# Side-chain swaps in a nanobody directed at TonB

Target, the energy transducer TonB from Acidocella (possibly a single domain): MNNMSYGTPAPPVPQAHRAMNLSLPMSDAQAVNAPELTIKGNIGADWNAALSKWVNDHKYYPEAAAAQGQQGSVQVEFTVDRQGNVTGLHMLSSSGSPFLDQAWMGMFADNQLPPFPPGTKDSHITVDATMHYEIVP

Starting nanobody: EVQLVESGGGLVQPGGSLRLSCAASGGLSSDDIMGWFRQAPGKEREFVAAILLLDGSTAYADSVKGRFTISADNSKNTAYLQMNSLKPEDTAVYYCAKIRDHRFGDWGQGTLVTVSS

Predicted starting complex, target first:
Amino acid sequence: MNNMSYGTPAPPVPQAHRAMNLSLPMSDAQAVNAPELTIKGNIGADWNAALSKWVNDHKYYPEAAAAQGQQGSVQVEFTVDRQGNVTGLHMLSSSGSPFLDQAWMGMFADNQLPPFPPGTKDSHITVDATMHYEIVP
Amino acid sequence: EVQLVESGGGLVQPGGSLRLSCAASGGLSSDDIMGWFRQAPGKEREFVAAILLLDGSTAYADSVKGRFTISADNSKNTAYLQMNSLKPEDTAVYYCAKIRDHRFGDWGQGTLVTVSS
Repeated sequence: MNNMSYGTPAPPVPQAHRAMNLSLPMSDAQAVNAPELTIKGNIGADWNAALSKWVNDHKYYPEAAAAQGQQGSVQVEFTVDRQGNVTGLHMLSSSGSPFLDQAWMGMFADNQLPPFPPGTKDSHITVDATMHYEIVP
Repeated sequence: EVQLVESGGGLVQPGGSLRLSCAASGGLSSDDIMGWFRQAPGKEREFVAAILLLDGSTAYADSVKGRFTISADNSKNTAYLQMNSLKPEDTAVYYCAKIRDHRFGDWGQGTLVTVSS
């Protein structure tokens, strides 16, 4: 009903922090890309699929970058433990946009990834993740 | 954990100015993005402005470029929105948000800005 903003009622409707495109007159160009994941270590393909699904479910185009027409690719590297906890997150390549860079980095910094499948021998797995932010007419 | 308190809203004539403040009681990190959004009655919440605290980079919606300026004072854990040349269409509840990622953004309670002719 009316969003009176008593604390945190505001975000339920338009996914302000998900796949937001509320103020942009552009087409749905923000949805174009599949992230590239390079997994370094011995872990089953079912984890690769789970990670890919997780990334695709969480990715978004930051509103601040979209409002300025900013595009580019961001590459990060991080380590994941058996419980999905991320450590060692750092940027390998910048998009040239601090908003795009922070969106990609923040996605991994603030979340727990899928846990390892049973039987995984490695205690830690290193992932290189690249996101291509493109606005397609 | 983080509390955001907006202030500075009010009634103003077209062409006037207001300065909104957003105080973050839980502190701000240099990696944080502070943003302002607004919601007019019967409309969806829309993006207004954002600032990355690390380097001061800013972004604005086209509808406010040249009229609104976002800034931050990291020592006071406060973001500001200077609104000049206000128009009736700027009438809305303005929300401050601490933007981390798509799932965990924190929101303030909002401050009403009314621009009446």

The site includes two helical stretches of the target, around Ala64 and Phe99, and loop residues Tyr60 and Asp110. The binder's CDR2 covers target Pro98 and Phe99, its framework Phe37 and Phe47 meet Glu63, Ala64 and Ala67, and CDR3 reaches the loops.

All structures and binding effects described here are computational predictions, not measurements. Numbering is sequential along each chain, not by an antibody scheme. Each design is compared with the parent, the best design so far.

## 1. L52W, S57Y, H102L and R103K

In CDR2, binder Leu52 and Ser57 rest on target Pro98 and Phe99. In CDR3, His102 touches target His58 and Tyr60, while Arg103 has no steady partner. This design is predicted to bind far worse. No reliable pose emerges. Two new aromatic rings may crowd the Pro98 patch, but the four swaps cannot be separated.

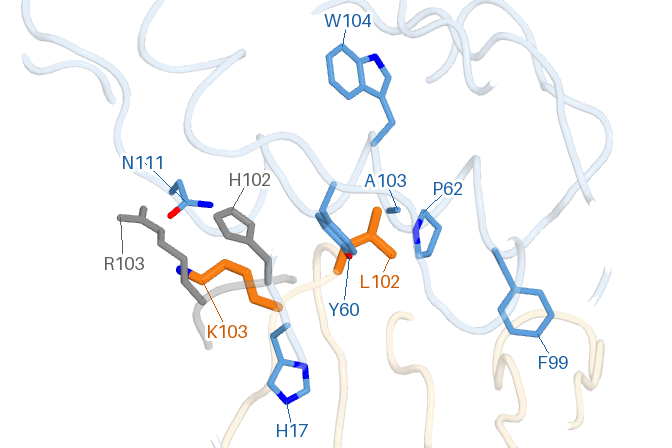
H102L and R103K on the parent's pose near target Tyr60 and Pro62, with old side chains gray, new ones orange and target residues blue. Only one of the repeated predictions is pictured each time, with dashes for its possible hydrogen bonds; a bond that most other predictions lack is treated as absent in the text.

## 2. A59K and R103F

Binder Ala59, in CDR2, sits against target Ala64, Gln68 and Phe99; Arg103 lacks a lasting contact. The predicted consequence is greatly weakened binding. The pose is unresolved. Lysine may be too long for the alanine's space, though Phe103 could also contribute.

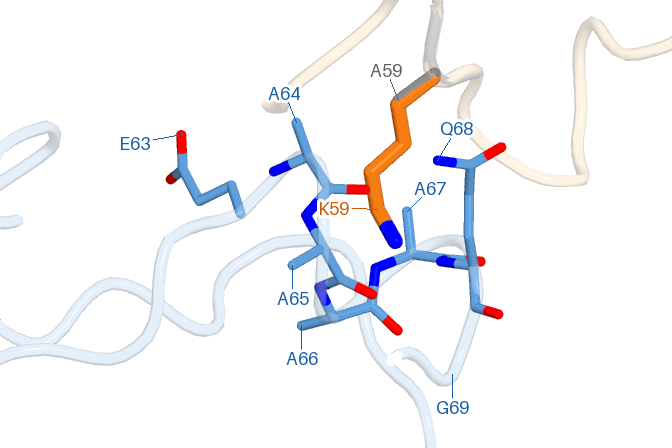
A59K on the parent's pose near target Ala64, Ala67 and Gln68.

## 3. L52T

Binder Leu52 lies against target Pro98 and Phe99. The computed outcome, relative to the parent, is a loss. The binder has no dependable placement. Shorter, more polar threonine probably covers these nonpolar rings less well.

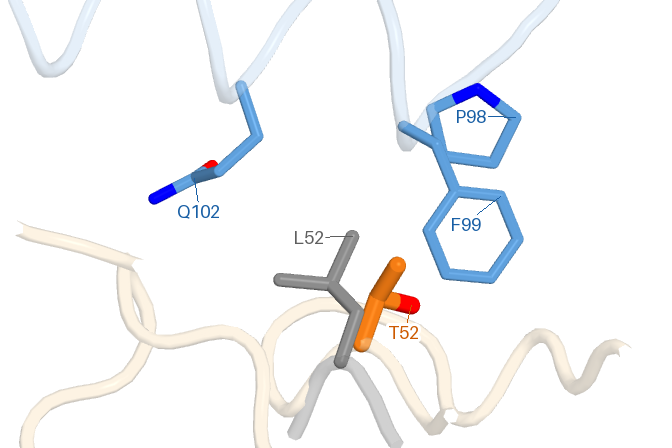
L52T beside target Pro98, Phe99 and Gln102.

## 4. R100S, D101E, R103L and F104Y

In CDR3, binder Arg100 forms a salt bridge with target Asp110, Asp101 lies near that same negative charge, and Arg103 and Phe104 have no steady partners. Together the swaps produce looser predicted binding. The pose is uncertain. Removing the salt bridge while retaining an acid at 101 is a plausible cause.

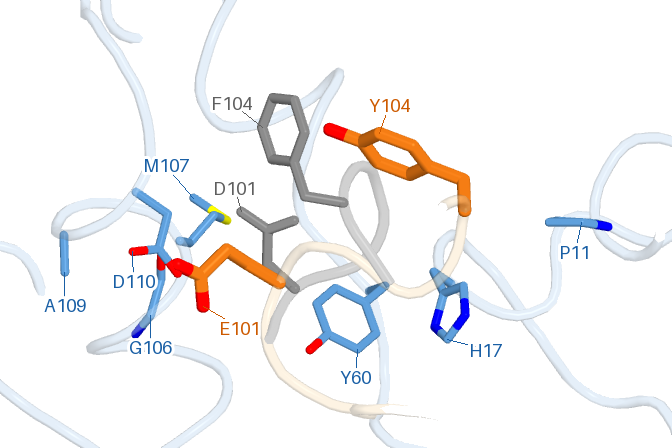
F104Y and D101E on the parent's pose near target Tyr60 and Asp110.

## 5. L52V and R103I

Binder Leu52 contacts target Pro98 and Phe99, and Arg103 holds no consistent contact. The variant is expected to bind worse. It settles into no clear pose. Valine is nonpolar but short like threonine, suggesting that reach matters at 52, although R103I confounds the comparison.

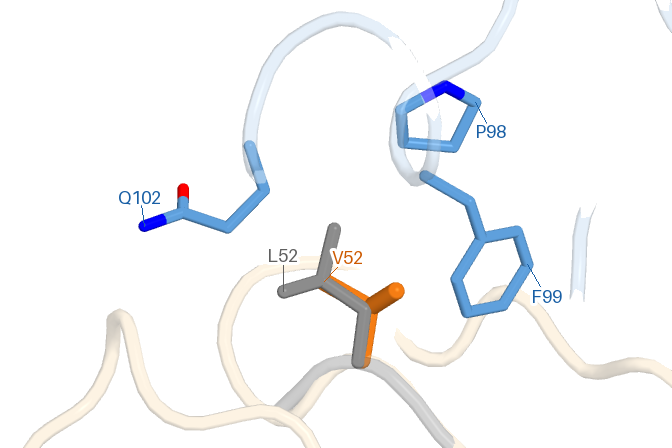
L52V on the parent's pose beside target Pro98 and Phe99.

## 6. A59R

The methyl group of binder Ala59 nestles among target Ala64, Gln68 and Phe99. The modelled consequence is sharply weakened binding. No trustworthy pose remains. As with lysine, a long, charged side chain probably cannot fit where the surfaces approach so closely.

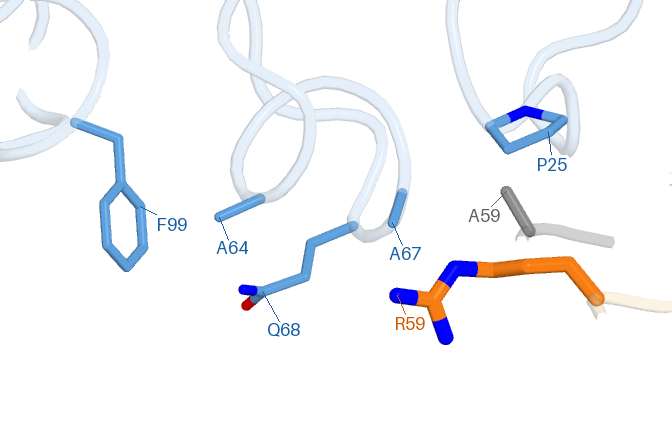
A59R among target Ala64, Gln68 and Phe99.

## 7. D31S

Binder Asp31, in CDR1, makes a backbone hydrogen bond with target Gln102. The predicted outcome is a large gain, and this design becomes the parent.

The pose shifts, and Ser31 hydrogen-bonds to target Asp110. Binder Arg100 and Arg103 now lie against target Tyr60, while His102 leaves His58 and Tyr60 to hydrogen-bond with Glu63. Replacing a carboxylate with a small hydroxyl likely permits an approach to Asp110 that like charges had opposed.

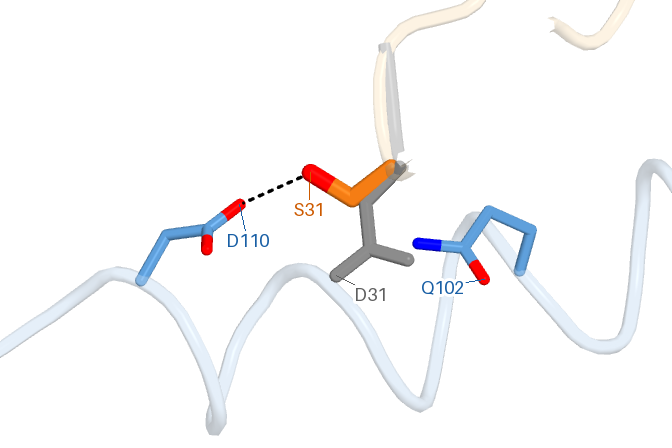
D31S near target Gln102 and Asp110, with the old binder laid onto the new pose.

## 8. S57A

Binder Ser57 touches target Pro98 and Phe99. Compared with the new parent, the swap produces looser computed binding. In a different pose, Ala57 meets target Gly96 and Pro98 but not Phe99. The contacts do not explain why losing a hydroxyl moves the binder.

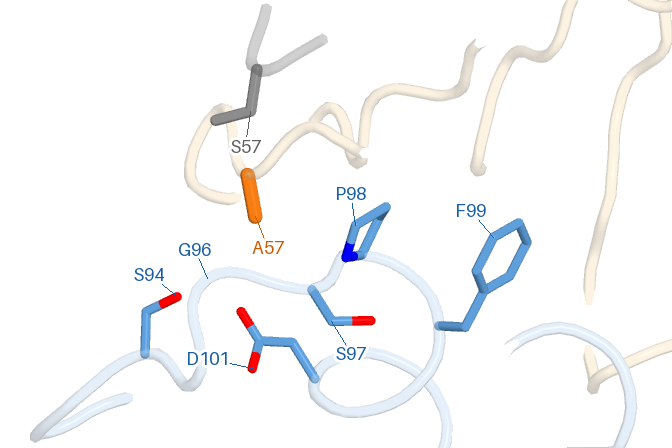
S57A near target Gly96, Pro98 and Phe99.

## 9. D101G and H102R

Binder Asp101 now has no steady partner, while His102 packs against and hydrogen-bonds to target Glu63. This design is predicted to bind worse. The pose shifts: Gly101 grazes target Tyr60 and Arg102 lies against it, while binder Arg100 and Arg103 leave the ring. Losing those contacts and the Glu63 bond may outweigh the new packing.

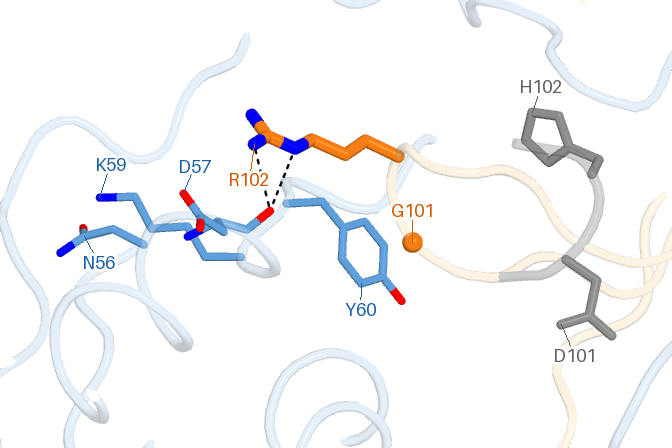
H102R and D101G near target Lys59 and Tyr60, with the old binder laid onto the new pose.

## 10. L52W

In this parent, binder Leu52 contacts target Pro98, Phe99 and Gln102. The expected consequence is much weaker binding. No credible pose is found. Tryptophan is probably too bulky; with the threonine and valine designs, this suggests a narrow size preference at 52.

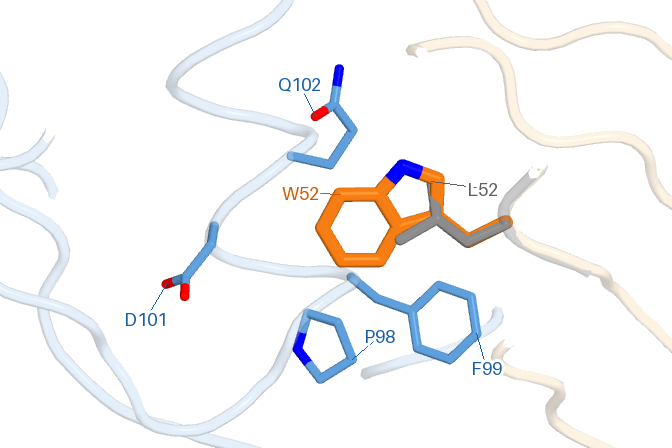
L52W on the parent's pose beside target Pro98, Phe99 and Gln102.

## 11. S31N and G105R

Binder Ser31 hydrogen-bonds to target Asp110, and Gly105 in CDR3 has no regular contact. The modelled outcome is a loss. In a shifted pose, Asn31 only brushes target Gln102, and Arg105 skims Ser5, Tyr6 and Gly7. Binder His102 trades its Glu63 bond for packing on Tyr60, which Arg100 leaves. The lost hydrogen bonds may be responsible, but neither swap is isolated.

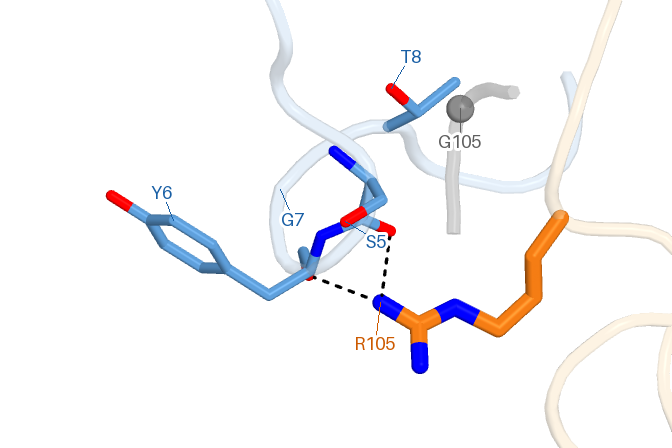
G105R near target Ser5, Tyr6 and Gly7, with the old binder laid onto the new pose.

## 12. A50D and R103N

Binder Ala50, in CDR2, lightly touches target Ala64 and Phe99. Arg103 lies against target Tyr60 and hydrogen-bonds to the Lys59 backbone. The pair produces far looser predicted binding. The pose is undetermined. Aspartate may bury a charge against nonpolar surface, and asparagine may lack arginine's reach.

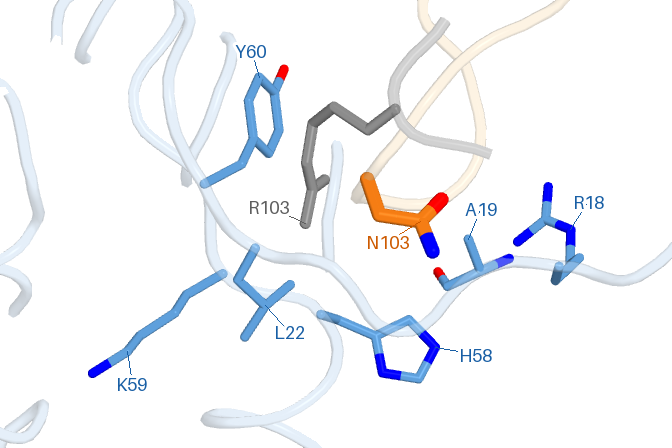
R103N on the parent's pose near target Lys59 and Tyr60.

## 13. R103P

Binder Arg103 engages both target Tyr60 and the Lys59 backbone. The variant is computed to bind far worse. Pro103 keeps Tyr60 but cannot donate a hydrogen bond. The pose shifts, and the Arg100 contact with Tyr60 and the His102 bond to Glu63 disappear. Proline's constrained backbone probably disturbs this parent's CDR3 arrangement.

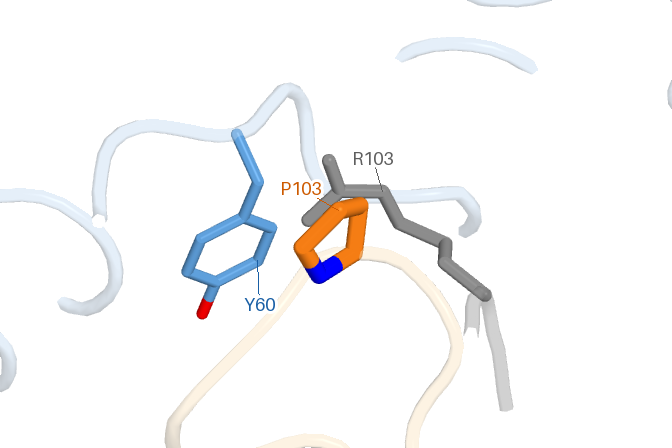
R103P beside target Tyr60, with the old binder laid onto the new pose.

## 14. S57A, I99E, D101G and R103P

Binder Ser57 touches target Pro98 and Phe99, Ile99 in CDR3 touches Pro62, Asp101 has no steady partner, and Arg103 engages Lys59 and Tyr60. The predicted consequence is strengthened binding, and all four swaps carry forward.

In a shifted pose, Glu99 packs against and hydrogen-bonds to target Tyr60, which Pro103 also contacts. Ala57 retains Pro98 and Phe99, Phe104 gains Glu63, and Gly101 grazes Tyr60, Gly106, Met107, Asp110 and Asn111. The Ser31 and His102 hydrogen bonds are lost, as is Arg100's contact with Tyr60.

S57A and R103P were each unfavorable alone, so context matters. Flexible glycine may accommodate the proline and let glutamate reach Tyr60, but no single swap can be credited.

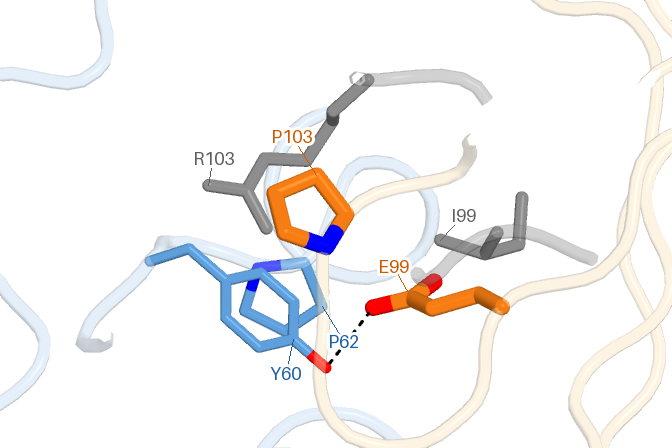
R103P and I99E near target Tyr60 and Pro62, with the old binder laid onto the new pose.

## 15. I33T, I51A, E99I and F104W

Binder Ile33 in CDR1 rests on target Phe99, which Ile51 in CDR2 just brushes. Glu99 hydrogen-bonds to target Tyr60, and Phe104 lies against Glu63. The computed outcome is a loss. Thr33 and Ala51 keep their partner, but the pose shifts: Ile99 and binder Phe37 meet target Leu22, and Trp104 meets Asn21. These contacts apparently fail to replace the lost ones with Tyr60 and Glu63.

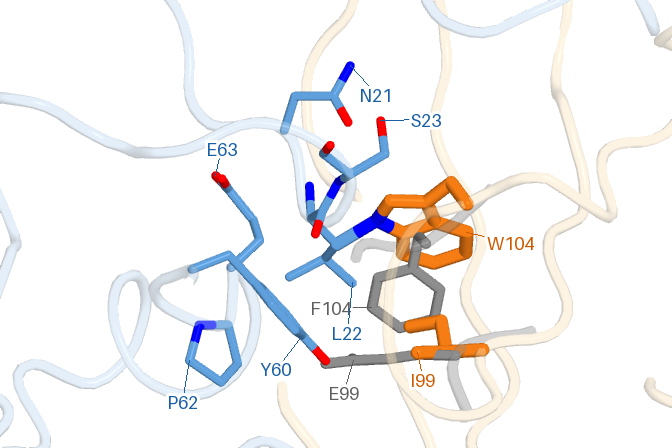
F104W and E99I near target Asn21, Leu22, Tyr60 and Glu63.

## 16. L54R and H102R

Binder Leu54, in CDR2, makes only slight contact with target Gln102, as does His102 with target Tyr60. The pair produces tighter predicted binding, and both swaps are kept. With a shift in pose, Arg54 hydrogen-bonds to Gln102, while Arg102 still only skims Tyr60. A long donor reaching the glutamine is the likelier explanation, though neither swap is tested alone.

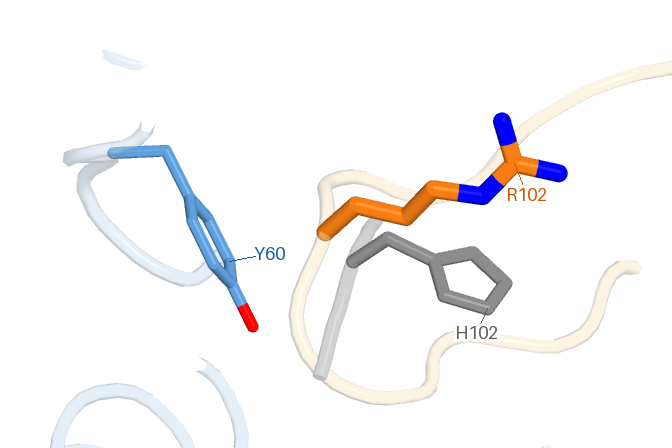
H102R beside target Tyr60.

## The best design and what the target favors

Design 16 is the best overall, carrying D31S, L54R, S57A, I99E, D101G, H102R and R103P. Its modelled interface is confident, and it is predicted to bind far better than the starting nanobody.

Final sequence: EVQLVESGGGLVQPGGSLRLSCAASGGLSSSDIMGWFRQAPGKEREFVAAILLRDGATAYADSVKGRFTISADNSKNTAYLQMNSLKPEDTAVYYCAKERGRPFGDWGQGTLVTVSS

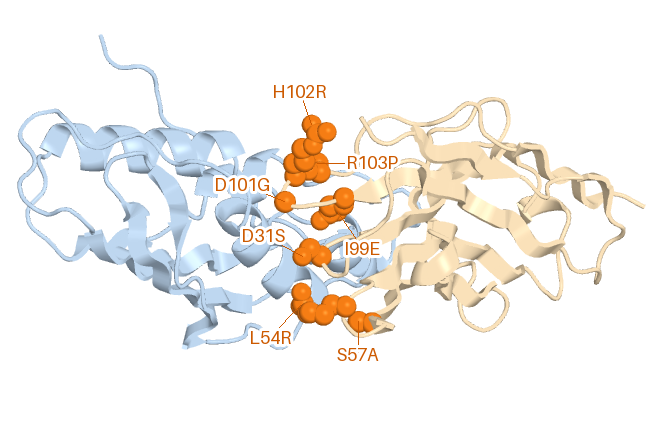
The final complex, with the target pale blue, the binder pale orange and side chains that differ from the start as orange spheres.

The predictions favor close, nonpolar coverage of target Pro98 and Phe99 by binder Ile33, Leu52, Ala57 and Ala59. Position 52 prefers leucine to the shorter or bulkier residues tried, and 59 should stay small. Binder Phe37, Phe47 and Phe104 supply aromatic packing around target Glu63.

Polar contacts complete the modelled interface: binder Arg100 pairs with target Asp110, Glu99 bonds to Tyr60 alongside Pro103, and Arg54 bonds to Gln102. A small, neutral serine is favored at 31, even though its hydrogen bond does not persist.

The predictions argue against aspartate at 31, long basic residues at 59 and, less certainly, an acid at 50. Ala57 and Pro103 are favored only in the company of Glu99 and Gly101, and should not be introduced singly.